Antibody Fv variants against a DUF6881 domain-containing protein

Target, a DUF6881 domain-containing protein from Actinomyces (possibly a single domain of it): MRYQFVEWLHEFDSEPVAIIQELTDDGWEVRKIEVFPGGSVGLASSRGESGGSALAELSSPDLDAINRSPEFNGVAIGPRLFEALWREASRARPRP

Starting Fv: VH: QVQLQESGPGLVKPSETLSLTCTVSGFSVSGHGLHWVRQAPGKGLEWLGVIARSGFTFYNTPFTSRLTISVDTSKNQFSLKLSSVTAADTAVYYCARFHGRALDHWGQGTLVTVSS VL: EIVLTQSPDFQSVTPKEKVTITCRASQSVGSSLHWYQQKPDQSPKLLIKHASTLHSGIPSRFSGSGSGTDFTLTINSLEAEDAATYYCQQTYIDPQTFGQGTKLEIK

The predicted pose of the binder on its target:
């Protein structure tokens, strides 16, 4: 399992500003948190989806490939931090 | 243009809480990752943590139980609180903005001394 | 946690010489490695971002190279004003870390 926190540097109101992922070692999403402008969230996992978010149908690029694009800033994180973020996001207001 | 300025007490007693504020101009605190970095006298740079644009905080491992970084969007400020300080926390404290890929603007730094 | 090891710790240099500073990461950080300059009694200043991109307003005598674990900052023709301490920083793996610094002095 790999865990990453990706900021998306843009000014749109309708796109996430942060994408937090639990991935298999070959890049398939297991859980995902999307954080939108204003702080609402979307969640996705095998157990369900909320806030309009869904698990990707393609494997994710590796973190270095993500970081080649100047609009993204990706950081590898540990599983313990991911669980804390998942718990916090699960208590947050879902995106309408 | 873009400016950051640290403020707070220069002297803090052991076991108390160190509290600093960074006042920014030329950009909004809500639009960027906002970092704290410190430098003990004669030593190198030590990353303390960040409050990301998303509102999530990341703290360096030694500080996870003592450090709080927060933002006040109405005042265009962000702050640091470090509890239970000791002499080892004596340092120059810098606030910095993350923009693009790195810390592109830094405050001037403020010396905080922890002493009886 | 990623350790960044810079070499040398200290170097006394002559103006107009080419200076090379290295930064080695304890594991791969991709290209998420940045260089900062700090002059005495000043705050750090960004020089190079993302391994090799020169920050706006930085003189072209500064350059960066490398990826993965081995990175280099080069000053192609040293000027007296380049006397400073130089730090690398990685932002690839939480927690973010700095190298220990390399101090350059003018002979």
């Amino acid at each position: 399992m790999r865990y990453q926190f990706v900021e998306w540097l843009h000014e749109f109101d309708s796109e996430p500003v942060a994408i937090i992922q639990e991935l298999t070692d070959d890049g398939w999403e297991v859980r995902k948190i999307e954080v939108f402008p204003g702080g609402s969230v979307g969640l996705a996992s095998s157990r369900g989806e909320s806030g309009g978010s869904a698990l990707a149908e393609l494997s994710s690029p590796d973190l270095d490939a993500i970081n080649r694009s100047p609009e993204f800033n990706g950081v590898a994180i540990g599983p313990r931090l991911f669980e804390a973020l998942w718990r916090e996001a699960s208590r947050a207001r879902p995106r309408p | 243009q873009v400016q950051l300025q640290e403020s707070g007490p220069g002297l803090v007693k052991p076991s108390e809480t160190l509290s600093l504020t960074c006042t920014v101009s030329g950009f909004s605190v809500s639009g960027h990752g906002l970092h704290w970095v410190r430098q003990a006298p004669g030593k190198g740079l030590e990353w303390l943590g960040v409050i990301a644009r998303s509102g999530f905080t990341f703290y360096n491992t030694p500080f996870t139980s003592r450090l709080t970084i927060s933002v006040d969007t109405s005042k265009n400020q962000f702050s640091l609180k470090l509890s239970s300080v000791t002499a080892a926390d004596t340092a120059v404290y810098y606030c910095a903005r993350f923009h693009g890929r790195a810390l592109d603007h830094w405050g001037q730094g403020t010396l905080v001394t922890v002493s009886s | 946690e990623i350790v960044l090891t810079q070499s040398p710790d200290f170097q006394s240099v002559t103006p107009k010489e080419k200076v090379t500073i290295t930064c080695r990461a304890s594991q791969s950080v991709g290209s998420s490695l940045h260089w900062y300059q700090q002059k005495p009694d000043q705050s750090p200043k960004l020089l190079i971002k993302h391994a090799s991109t020169l920050h706006s307003g930085i003189p072209s005598r500064f350059s960066g190279s490398g990826s993965g674990t081995d990175f280099t900052l080069t000053i192609n023709s040293l000027e007296a004003e380049d006397a400073a301490t130089y730090y690398c920083q990685q932002t690839y793996i939480d927690p973010q870390t700095f190298g220990q610094g390399t101090k350059l002095e003018i002979k």

The site included a strand surface (Phe5, Glu7, Ile20, Val35) beside helical Leu81 and Leu85, and a stretch running from the helix at Leu63 through a loop and strand to Ile77. Binder residues are marked VH or VL, and unmarked residues are the target's. Numbering is sequential along each chain. All structures and binding effects described here were computed, and none was measured.

The first mutant was VL D94I, in CDR-L3, where the aspartate lay against Ile77 and shared a backbone hydrogen bond with Ala76. As a result of the swap, a great deal of predicted affinity was gained, and this became the current lead. The isoleucine kept both contacts and added Val75, suggesting that this nonpolar patch preferred a hydrocarbon to a charge. Contacts also shifted elsewhere, with VH Ser54 leaving Val35 to hydrogen-bond with Glu7.

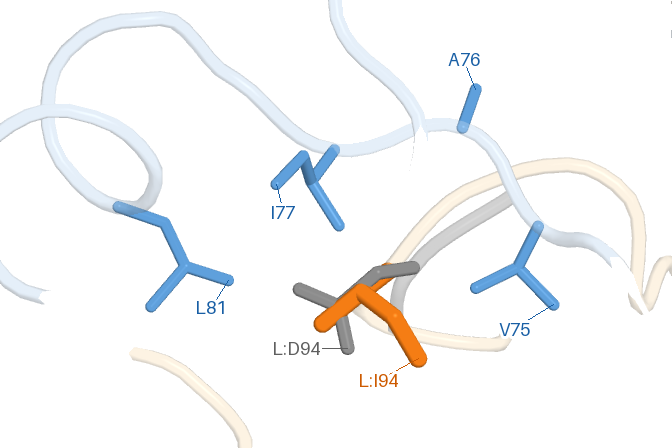
VL D94I beside Val75, Ala76 and Ile77, with the old side chain gray, the new one orange and target residues blue. These views use one predicted model apiece and draw its polar contacts as dashes; the text follows the consensus of the predictions, so the two can differ.

VH A52N replaced a CDR-H2 alanine that rested on Phe5. The mutant's affinity was estimated to be close to that of the current lead, and it was set aside. The asparagine touched Glu7 instead, apparently an even trade.

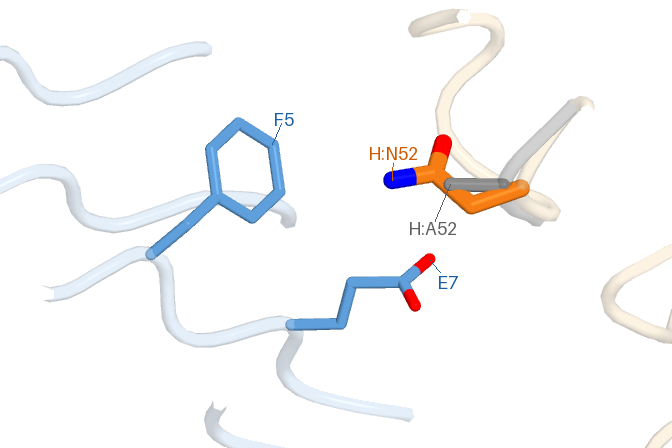
VH A52N with target Phe5 and Glu7.

VH S54G removed a serine that hydrogen-bonded to Glu7 through both backbone and side chain. With this swap included, the binder was predicted to fall far behind the current lead. Glycine lost both bonds and only grazed Val17 and Val35. Neighbouring residues found new contacts, but these seemingly could not replace the hold on Glu7.

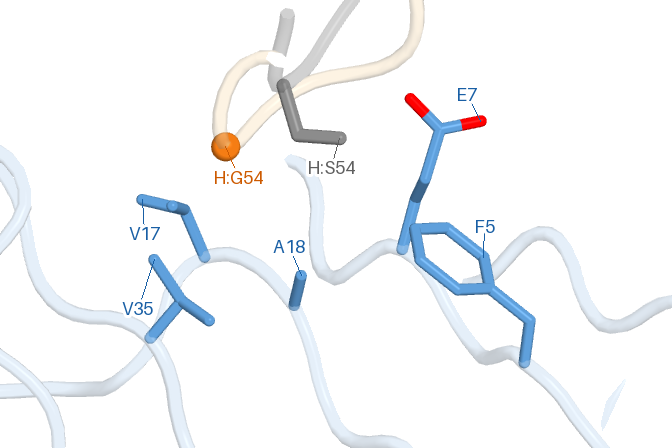
VH S54G with target Glu7, Val17 and Val35.

VH R53P came with VL I94D. The arginine had touched Leu9 and bonded to Glu7 through its backbone, while the isoleucine covered Val75 and Ile77. The pair rendered the modelled binder far less potent than the current lead. No reliable pose emerged, so contacts could not explain the loss. Proline lacks a backbone hydrogen to donate and the aspartate reversed a favorable swap, so either could have contributed.

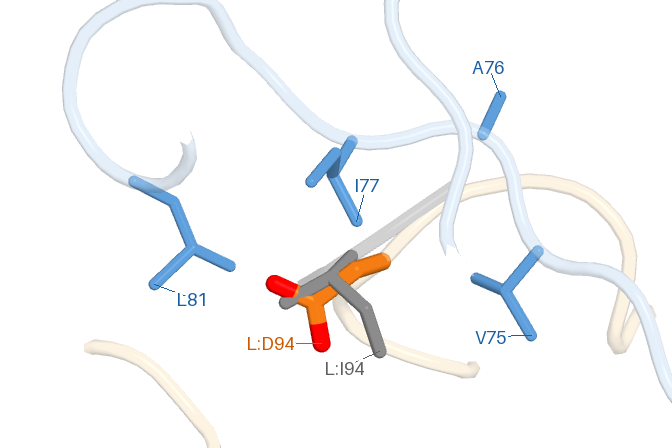
VL I94D with target Val75, Ala76 and Ile77.

VH S54N put a longer amide in place of the serine bonded to Glu7. Much predicted affinity was lost as a result. The asparagine merely brushed Phe5, Glu7, Val17 and Ala18. Together with the glycine result, this suggested a need for a short hydroxyl placed to meet the carboxylate.

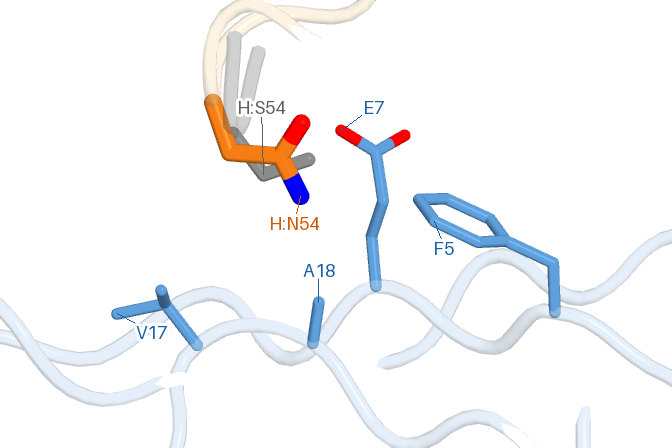
VH S54N with target Phe5, Glu7, Val17 and Ala18.

VL G30N added a side chain to a CDR-L1 glycine that scarcely reached Asp64. Estimated affinity stayed near that of the current lead, which was retained. The asparagine settled against Asp64 without a hydrogen bond, probably too modest a contact to matter.

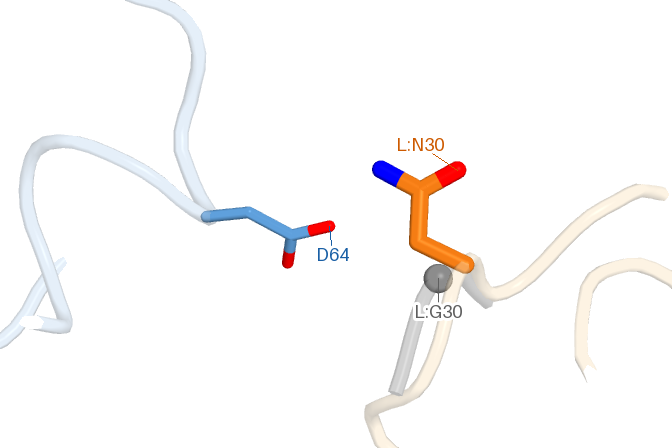
VL G30N with target Asp64.

VH H32Y and VL I93S changed a CDR-H1 histidine with no lasting target contact and a CDR-L3 isoleucine lying on Ala76. With both included, the binder was expected to track the current lead closely, and neither was kept. The tyrosine found no stable partner and the serine still met Ala76, hinting that bulk at VL 93 was dispensable.

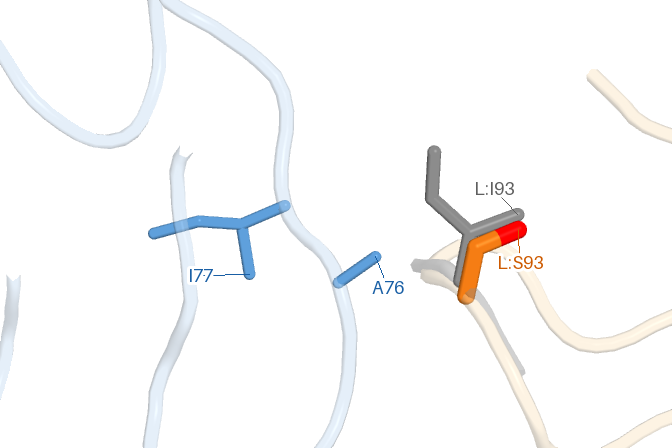
VL I93S with target Ala76 and Ile77.

VL S31E replaced a serine in faint contact with Asp64. The swap left the modelled binder about as potent as the current lead and was not adopted. The glutamate formed a salt bridge with Arg68, and its backbone bonded to Asp64. The cost of stripping water from the charges may have cancelled the benefit.

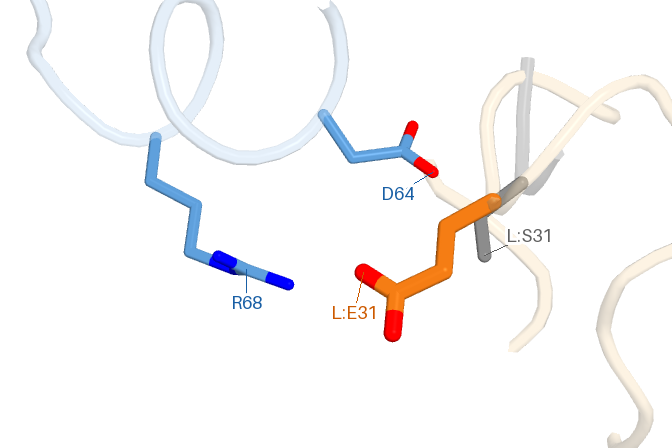
VL S31E with target Asp64 and Arg68.

VH A52S and VL I93A altered the alanine on Phe5 and the isoleucine on Ala76. As a result, predicted affinity was gained, and the double mutant became the current lead. The serine hydrogen-bonded to Glu7, the new alanine still reached Ala76, and VH Phe98 met Asn73. Another hydroxyl on Glu7 was a plausible cause, but neither swap was tested alone.

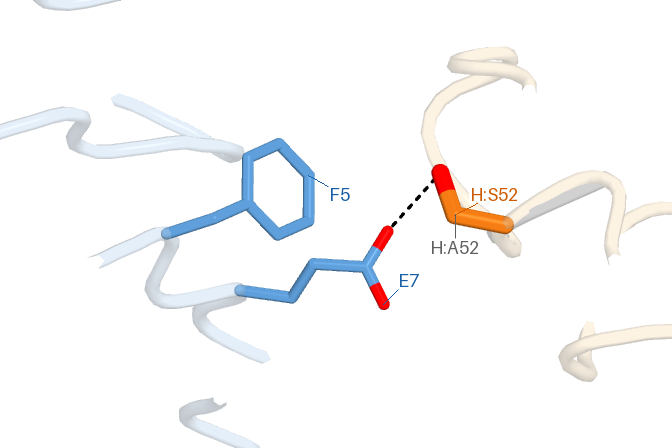
VH A52S with target Phe5 and Glu7.

VH F56R exchanged a CDR-H2 ring seated among Phe5, Ile20, Val35 and Leu85. The mutant's affinity was estimated to be far below that of the current lead. Arginine kept Phe5 and Leu85 and formed a salt bridge with Glu88, but lost Ile20 and Val35. An ion pair was apparently poor compensation for leaving this hydrophobic patch partly uncovered.

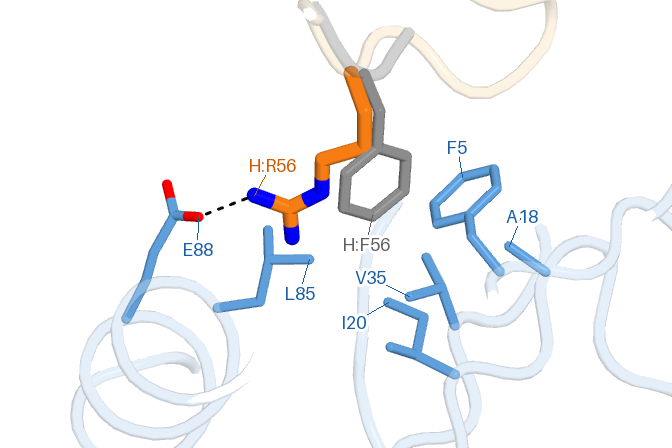
VH F56R with target Phe5, Ile20, Val35, Leu85 and Glu88.

VH F98V shortened the CDR-H3 residue that leaned on Asn73. With valine there, the binder was predicted to underperform the current lead. The smaller side chain made no sustained target contact, and VH Phe56 slipped from Ile20 and Leu85 toward Ala18. The ring at VH 98 may therefore have helped seat the wider interface.

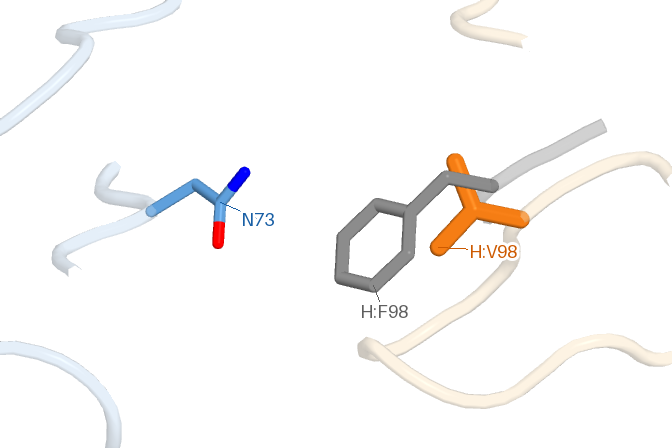
VH F98V with target Asn73.

VH F56L put an aliphatic side chain in place of the ring contacting Phe5, Ile20, Val35 and Leu85. In the prediction, this made the binder much less potent than the current lead. Leucine held only Leu85. Hydrophobicity alone seemed insufficient without the ring's breadth and reach.

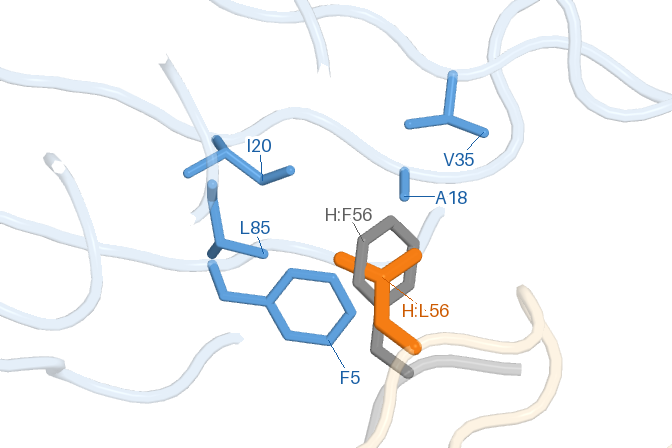
VH F56L with target Phe5, Ile20, Val35 and Leu85.

VL I94A trimmed the side chain covering Val75 and Ile77. Predicted affinity was lost relative to the current lead. Alanine preserved the backbone bond to Ala76 but gave up both nonpolar contacts, suggesting that isoleucine contributed useful packing beyond simply removing a charge.

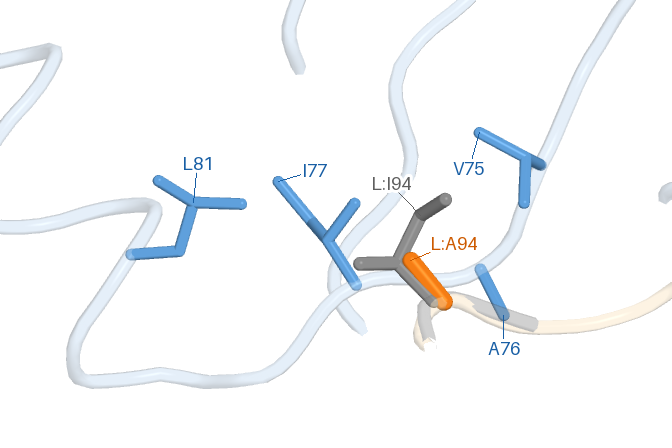
VL I94A with target Val75, Ala76 and Ile77.

VH R101K changed a CDR-H3 arginine that lay against Asn67 and hydrogen-bonded to the backbones of Asn67, Ser69 and Phe72. The mutant's affinity was estimated to be higher than that of the current lead, which it replaced. Lysine kept those bonds and added one to Asn73, while VL His50 came against Asn67. Its compact ammonium group probably fitted the cluster of carbonyls better than the broad guanidinium had.

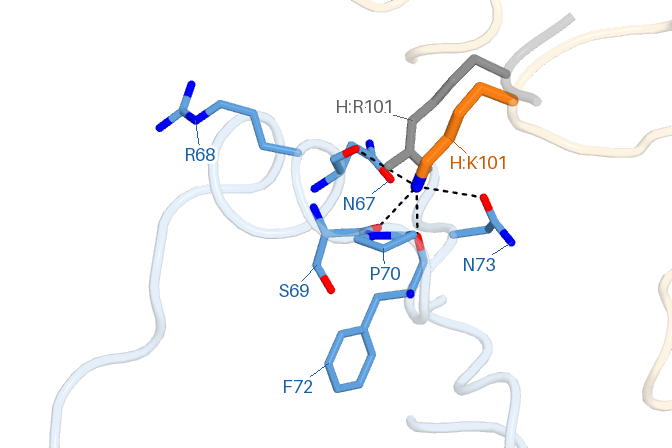
VH R101K with target Asn67, Ser69, Phe72 and Asn73.

VH S52R and VL S32T replaced one serine that touched Phe5 and bonded to Glu7, and another that grazed Asn67. With both present, the binder was expected to trail the current lead by a wide margin. The arginine stayed on Phe5, formed a salt bridge with Glu7 and bonded to the Asn73 backbone, while the threonine only skimmed Asp64 and Asn67. VH Phe98 lost Asn73, perhaps crowded by the arginine, though the effects of the two swaps could not be separated.

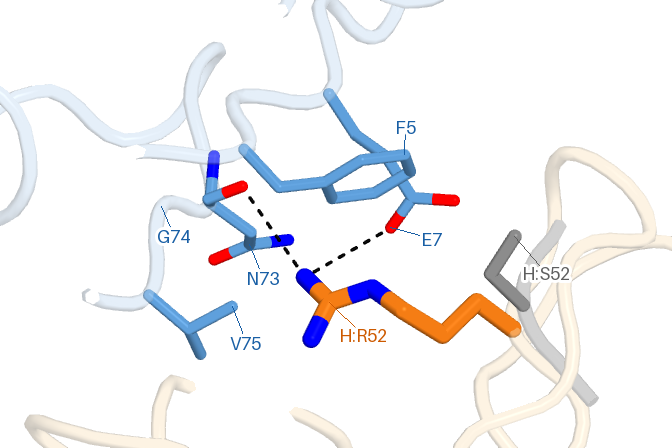
VH S52R with target Phe5, Glu7 and Asn73.

VH F58Y added a hydroxyl to the CDR-H2 ring resting on Phe5 and Leu81. The swap rendered the modelled binder far less potent than the current lead. Tyrosine kept both contacts, but VH Ser52 left Phe5 and VH Arg53 lost a salt bridge with Glu11. The hydroxyl may have nudged the loop out of place, although the contacts only partly explained so large a drop.

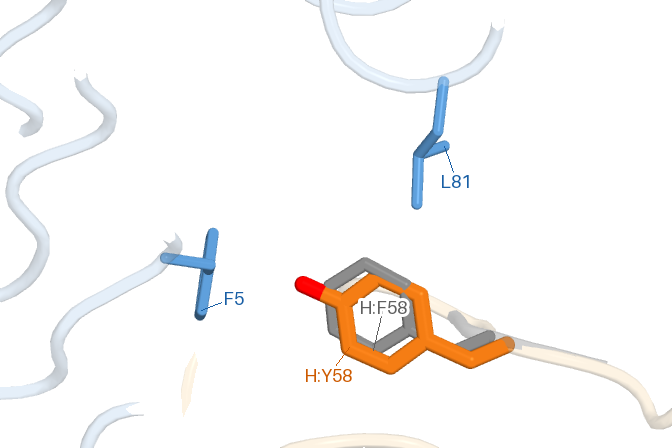
VH F58Y with target Phe5 and Leu81.

The best design overall carried VH A52S and R101K with VL I93A and D94I. It was predicted to bind far better than the starting Fv, and its interface was modelled with confidence.

Final Fv: VH: QVQLQESGPGLVKPSETLSLTCTVSGFSVSGHGLHWVRQAPGKGLEWLGVISRSGFTFYNTPFTSRLTISVDTSKNQFSLKLSSVTAADTAVYYCARFHGKALDHWGQGTLVTVSS VL: EIVLTQSPDFQSVTPKEKVTITCRASQSVGSSLHWYQQKPDQSPKLLIKHASTLHSGIPSRFSGSGSGTDFTLTINSLEAEDAATYYCQQTYAIPQTFGQGTKLEIK

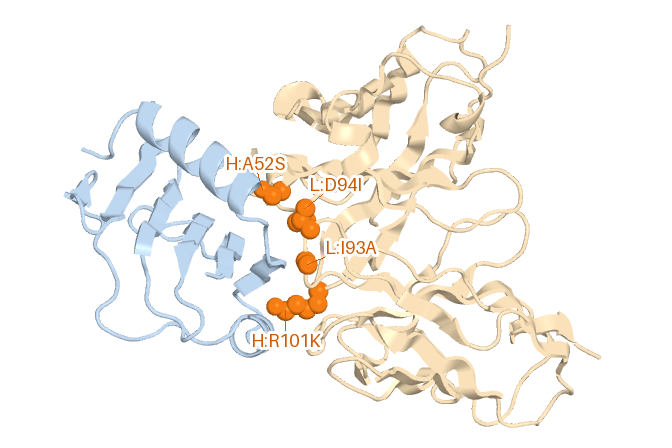
The whole final complex, with the target pale blue, the binder pale orange and side chains that differ from the start as orange spheres.

For this target, the predictions favored phenylalanines at VH 56 and VH 58 over the hydrophobic surface around Phe5, another at VH 98 against Asn73, and isoleucine at VL 94 across Val75 and Ile77, where the CDR-L3 backbone paired with Ala76. Among polar contacts, they favored serine at VH 54 for Glu7 and lysine at VH 101 for the carbonyls between Asn67 and Phe72. Serine at VH 52 was favored together with alanine at VL 93, while the swaps at VL 30 and VL 31 made little difference.

The predictions argued against a charge or a smaller side chain at VH 56 or VL 94, a hydroxyl on the VH 58 ring, and loss of the VH 98 ring or the VH 54 serine. Arginine at VH 52 and proline at VH 53 were suspect, though each was tried only in a pair. No swapped-in side chain that formed a new salt bridge brought a gain, so close fit appeared to matter more than added ion pairs.